Client: The target is a DUF370 domain-containing protein from Veillonellaceae: MYLHIGENEVIPLTSIISIVKCHPTKSVKTNSVKKFNKPFIAVGNISDNKIKSYVLTDEYLYGSPITLETLIKRYKNIFSRSQKFI

The starting minibinder is: NKSKSKAKFFSFEYEGEEVLFSLLFVDSLKKILDNYSGKSPAILALAYRIVKKIKFLAELSKEQGKEEEISRVASEIFELIDKFYEKLKKEKNQ

Here is the predicted structure of the unmutated complex.
């Protein structure tokens, strides 16, 4: 099972540790995500001001153009489909 | 065996930001340990400590007025996760 996090980037659900909301202000650029000791990938090579969320995985920290709210909906939808077909 | 899919994540506020934490990560840790051929007690202890703290945080996140403790425990978990992968990487490179 995979989560689409923007552009052509699709990651395994099991690789995801955490997803952090990026506020429209600059404060997210400077503080909480710097604590994660992971190589950074901007999905689709987007600029910092287009990042809507950060996805922490086992290997990378991704900057995604997709909001946390939308990623949660995608996450839930993946599990809803799985549960219905079992 | 009925699975409860809605318990696959929890959310909390961490340093003024909304955070989703994946409970599937607990399953990922178990798979890593099942495939772990090393005998390092430190790596095994980190993994069990991380799982216990994640479960504690999930329950803590349901309580109101616990924002400082939630942030402290979340920071501890992220630090332990970083140490866990760092030790695994070092052992793999030996």
């Amino acid at each position: 099972m995979y989560l689409h996090i923007g552009e052509n980037e699709v990651i395994p659900l099991t690789s995801i540790i955490s997803i952090v909301k990026c506020h429209p202000t600059k404060s997210v650029k400077t503080n909480s995500v710097k604590k994660f000791n992971k190589p950074f990938i901007a999905v689709g090579n987007i600029s910092d001001n287009k990042i809507k969320s950060y996805v922490l995985t086992d290997e990378y920290l991704y900057g995604s153009p997709i909001t946390l709210e939308t990623l949660i909906k995608r996450y839930k939808n993946i599990f809803s489909r799985s549960q219905k077909f079992i | 065996n009925k699975s409860k899919s809605k318990a696959k994540f929890f959310s909390f506020e961490y340093e003024g930001e909304e955070v989703l934490f994946s409970l599937l990560f607990v399953d990922s840790l178990k798979k890593i340990l099942d495939n772990y051929s090393g005998k390092s007690p430190a790596i095994l202890a980190l993994a069990y400590r991380i799982v216990k703290k994640i479960k504690f945080l999930a329950e803590l996140s349901k309580e109101q007025g616990k924002e400082e403790e939630i942030s402290r425990v979340a920071s501890e978990i992220f630090e332990l996760i970083d140490k866990f992968y760092e030790k695994l990487k070092k052992e793999k490179n030996q």

Consultant: All structures and binding effects discussed here are computed, not measured.

Client: What does I81R do, in the binder's third helix?

Consultant: Predicted binding is greatly reduced. I81 rests against the target's I17, whereas with arginine no reliable complex emerges. A long, charged side chain probably suits this hydrophobic spot poorly.

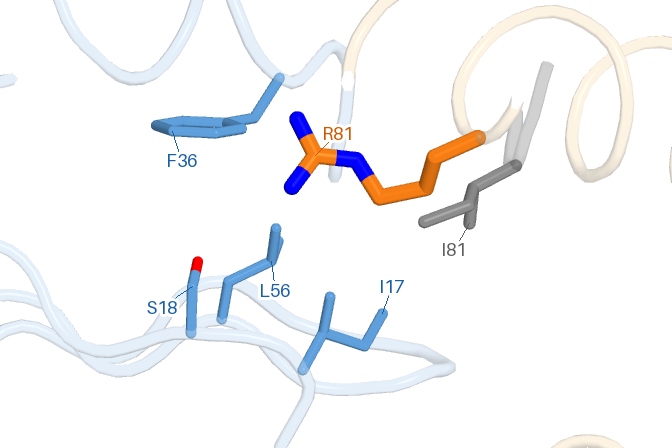
I81R near target I17, S18, F36 and L56, with the old side chain gray, the new one orange and target residues blue. Here and below, any dashes link polar atoms that lie close in one sampled model; the description keeps to bonds found in a majority of the models.

Client: What about K8D in a loop, with F78E in the third helix?

Consultant: This mutant ranks far worse, and its placement is uncertain. K8 normally touches target F79 and hydrogen-bonds through its backbone to Y75, while F78 meets target S18, F36 and L56. Charge in that largely nonpolar patch may be costly, but either change could be responsible.

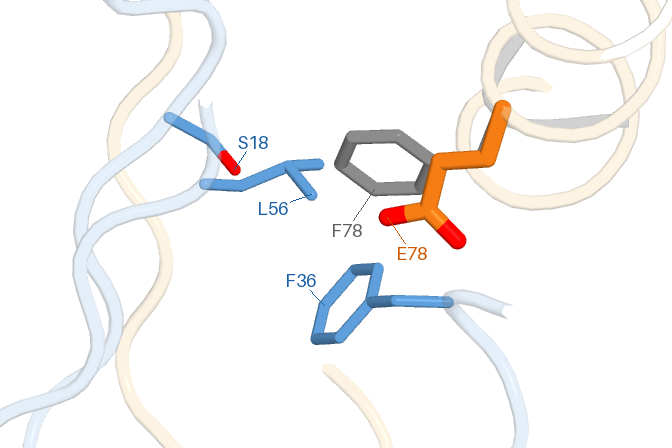
F78E beside target S18, F36 and L56.

Client: And Y14Q with F21Y, in the first and second strands?

Consultant: The pair is predicted to be strongly deleterious, with no dependable binding mode. Y14 only grazes target K35, while F21 contacts target I17. That makes the added hydroxyl a suspect, though this pair cannot settle it.

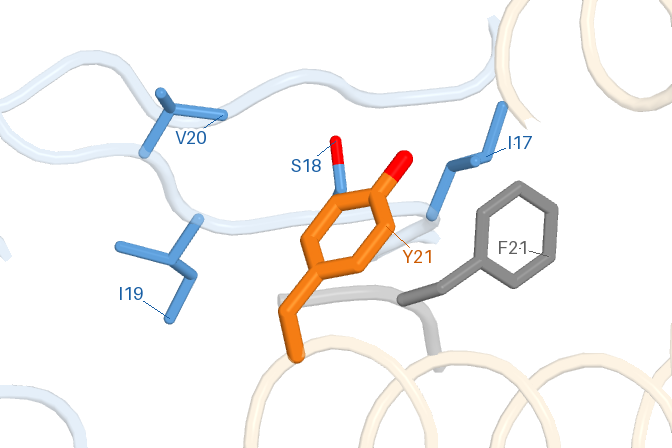
F21Y with target I17, S18, I19 and V20.

Client: How does L20F in the second strand fare, with S28K in the first helix?

Consultant: Predicted binding is improved. F20 keeps leucine's backbone bonds to target S18 and I19 and its contacts with I19 and I72, and the larger ring also reaches Y75. K28 retains serine's hydrogen bond to the target's T14 backbone and adds a salt bridge to D58. Either could help, and both enter the template, our running best.

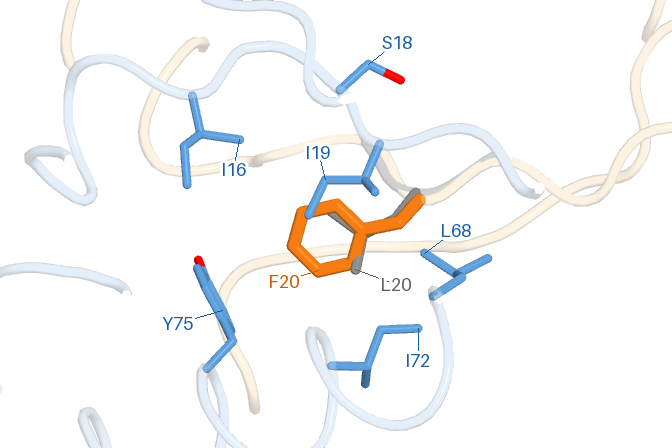
L20F among target S18, I19, I72 and Y75.

Client: What happens with E18G in the second strand and K55E in the second helix?

Consultant: The mutant ranks better and becomes the template. Glycine gives up side-chain contacts with target K21 and L68 but preserves the backbone bond to K21. It also removes a negative charge near target E69, plausibly easing repulsion, although the binder's E13 now lies near E69. Position 55 has no lasting target contact either way, and the two effects cannot be separated.

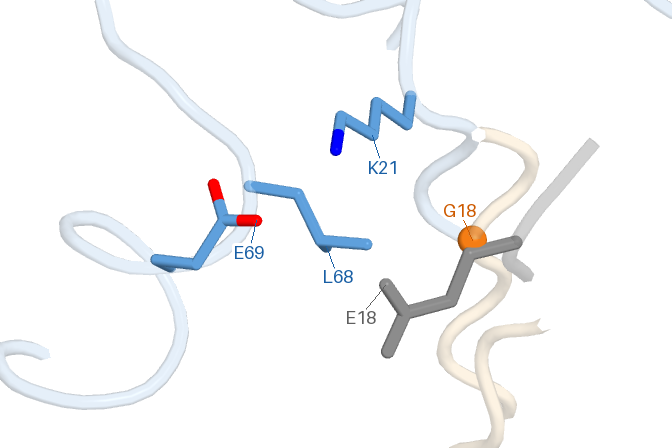
E18G near target K21, L68 and E69.

Client: Suppose we combine F21L and K28M?

Consultant: Predicted binding drops sharply. F21 now sits against target S18, but leucine only brushes I17 and S18. Methionine loses lysine's bonds to target T14 and D58, and the binder shifts position. Both losses could matter.

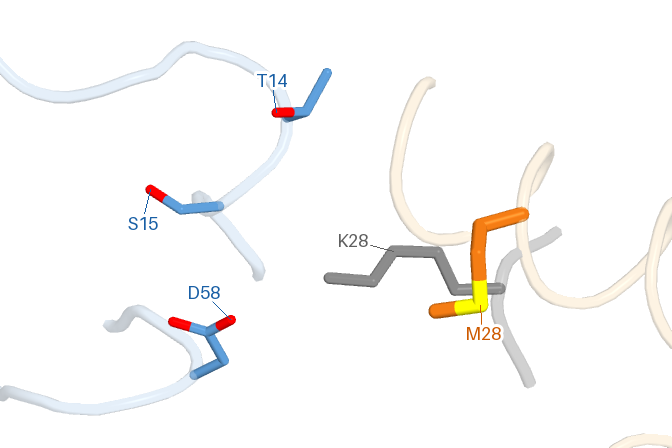
K28M beside target T14, S15 and D58.

Client: What about F9M in the first strand, with F78K?

Consultant: It ranks far worse, with no trustworthy docked structure. F9 ordinarily lies against the target helix at I72, Y75 and K76, and F78 against target S18, F36 and L56. Two interface rings become flexible chains, one charged, so the blame is hard to assign.

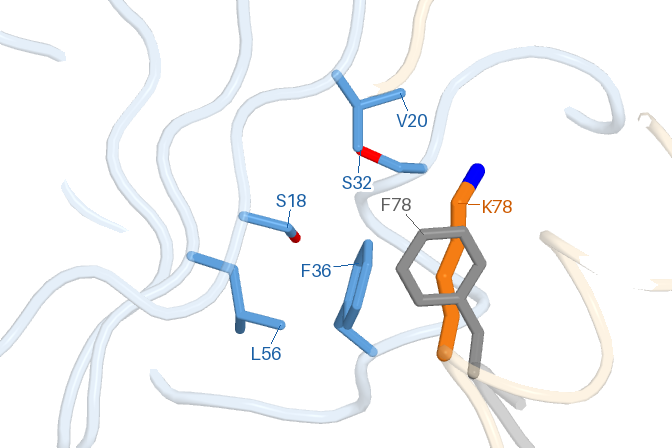
F78K among target S18, V20, F36 and L56.

Client: And E17Y in the second strand, with F25I in the first helix?

Consultant: Together they are predicted to be highly deleterious. E17 only skims target K21 and K29, while tyrosine meets V20. Isoleucine keeps F25's contact with target I17. These contacts do not explain the drop.

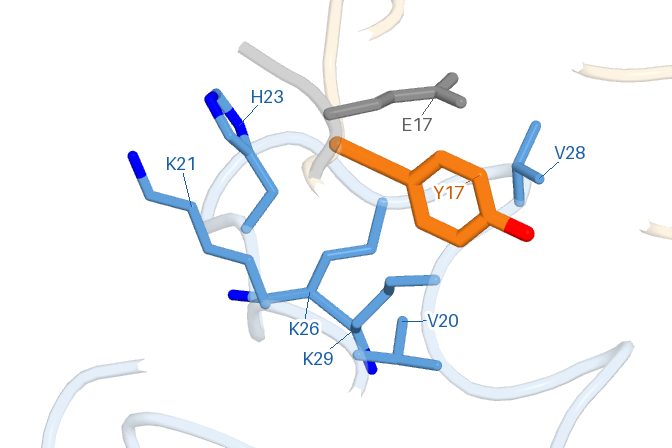
E17Y near target V20, K21 and K29.

Client: What does S75D do in the third helix?

Consultant: It is predicted to be beneficial and joins the template. Serine has no persistent partner, whereas aspartate forms a salt bridge with target K29. The binder's E17 and V19 also settle against that lysine. Complementary charge probably helps hold it at the interface.

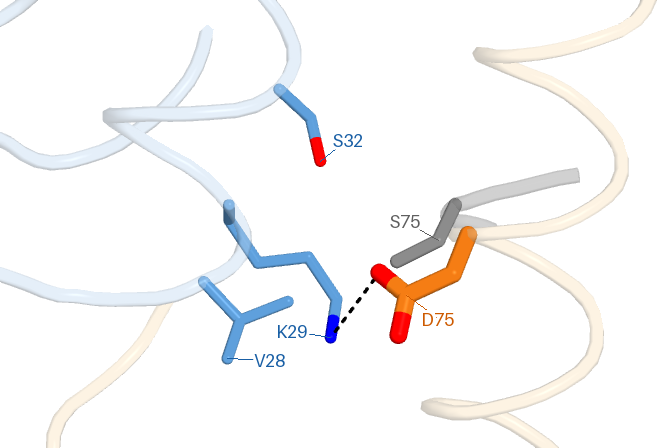
S75D with target V28, K29 and S32.

Client: How about A74L and D82E, in the same helix?

Consultant: This mutant ranks worse. Leucine loses alanine's faint contact with target K29, and glutamate touches target F36 just as aspartate does. Elsewhere, the binder's F9 loses target I72, and K8 its bond to Y75. The longer side chains may disturb the fit indirectly.

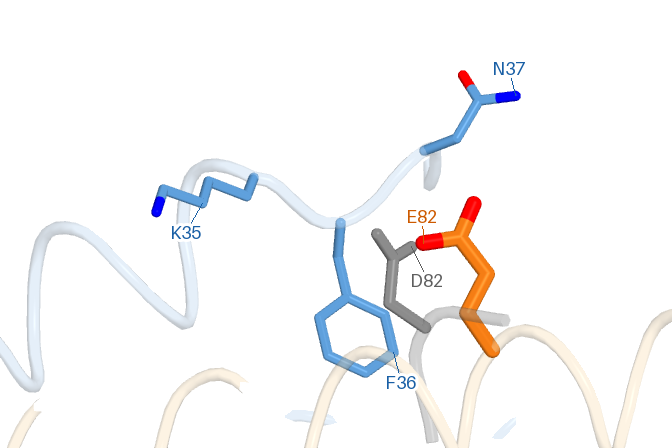
D82E beside target K35, F36 and N37.

Client: And F9W with E17A?

Consultant: Predicted binding is reduced. Tryptophan keeps target Y75 and K76 but loses I72. Alanine touches target K21, giving up glutamate's contact with K29 and its hydrogen bond to that backbone. A poorer ring fit or a looser hold on K29 could account for it.

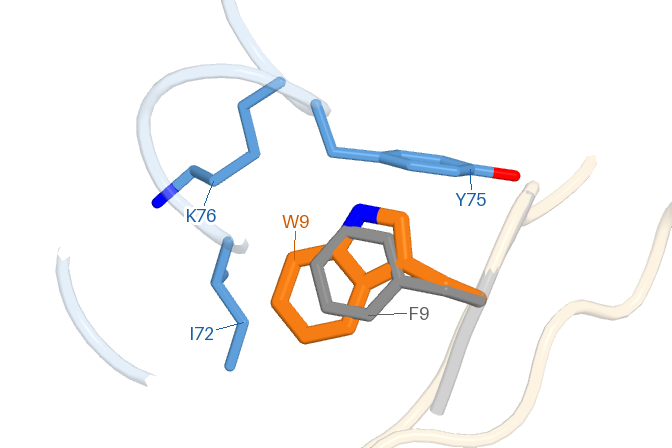
F9W against target I72, Y75 and K76.

Client: What about E13K in the first strand, with F78M?

Consultant: The pair ranks far worse. K13 removes the like-charge pairing with target E69 but finds no steady partner. In this template F78 spans target S18, V20, S32 and V33, whereas methionine contacts F36 instead. Losing the ring's broad coverage may outweigh any electrostatic relief.

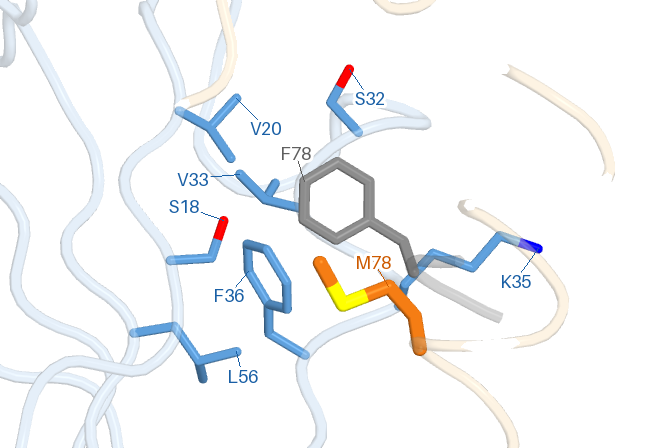
F78M among target S18, V20, S32, V33 and F36.

Client: What does E86S do in the third helix?

Consultant: It is predicted to be neutral, so the template stays. Glutamate only grazes target N37 and serine makes no stable contact, suggesting that this position contributes little.

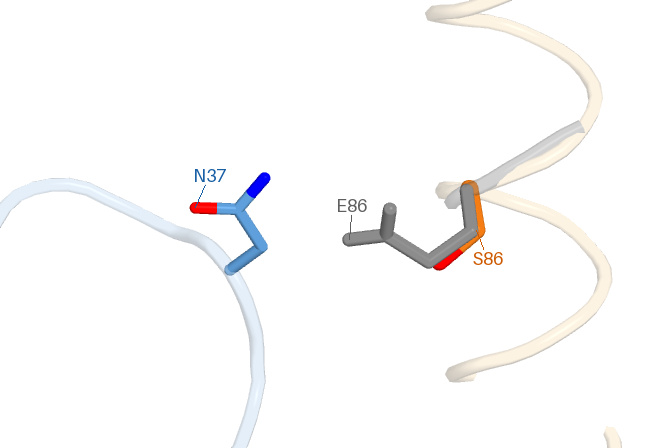
E86S near target N37.

Client: What about F21L alone?

Consultant: Predicted binding is greatly reduced. The ring's contact with target S18 gives way to glancing ones with I17 and S18, and the binder's S71 loses its bonds to target K29. Leucine seems to fill this space poorly, which could by itself explain the earlier result with K28M.

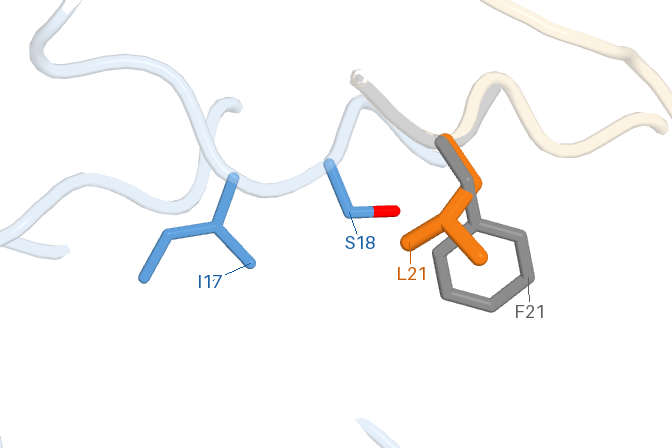
F21L beside target I17 and S18.

Client: And F21Y alone?

Consultant: It also ranks far worse. Tyrosine still meets target S18, but the binder's E17 loses its packing with target K29, and V19 with V20. The direct contact explains little, though the hydroxyl may be hard to accommodate. Taken with leucine, this suggests a site sensitive to shape and polarity.

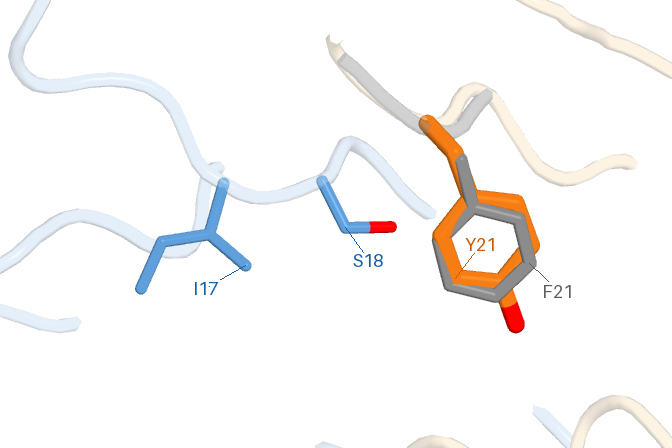
F21Y beside target I17 and S18.

Client: What about F25Y with F78I?

Consultant: The combination is predicted to be deleterious. Y25 still touches target I17. I78 keeps target S32 and gains K29 and F36, but loses S18, V20 and V33. Reduced coverage of the target strand may be the cause, though the hydroxyl at 25 could contribute.

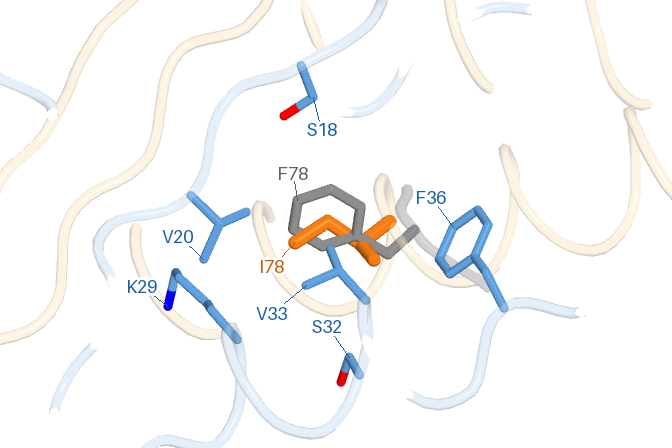
F78I among target S18, V20, K29, S32, V33 and F36.

Client: Which design comes out best overall?

Consultant: The template carrying E18G, L20F, S28K, K55E and S75D ranks far better than the start, with a confidently predicted interface: NKSKSKAKFFSFEYEGEGVFFSLLFVDKLKKILDNYSGKSPAILALAYRIVKKIEFLAELSKEQGKEEEISRVADEIFELIDKFYEKLKKEKNQ

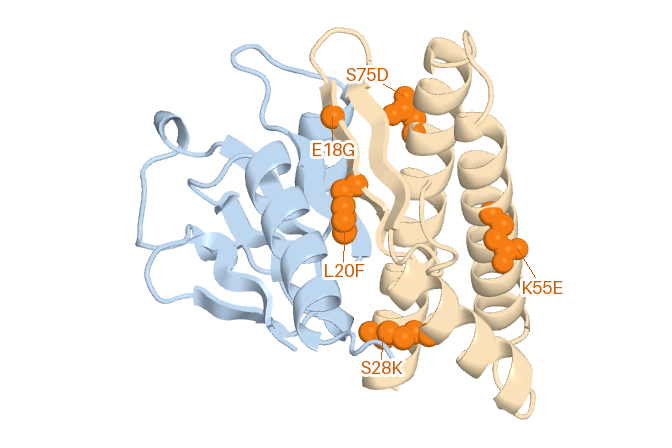
The final complex, with the target pale blue, the binder pale orange and side chains that differ from the start as orange spheres.

Client: So what does this target want from a binder?

Consultant: The predictions favor a strand whose backbone, at binder positions 18, 20 and 22, pairs with target K21, I19 and I17, surrounded by hydrophobic side chains. Binder F9 and F20 cover target I72 and Y75, F21 meets S18, F25 and I81 meet I17, and F78 spans S18, V20, S32 and V33.

Around that core, they favor an acid at binder position 75, facing target K29. Lysine at 28, facing target D58, and glycine at 18, near target E69, also appear helpful, although, like F20, each arrives with another change.

The clearest things to avoid are arginine at binder position 81 and leucine or tyrosine at 21. Every mutant replacing F9, E17, F25 or F78 also ranks worse, but always with a second change, so the case for keeping each is less certain.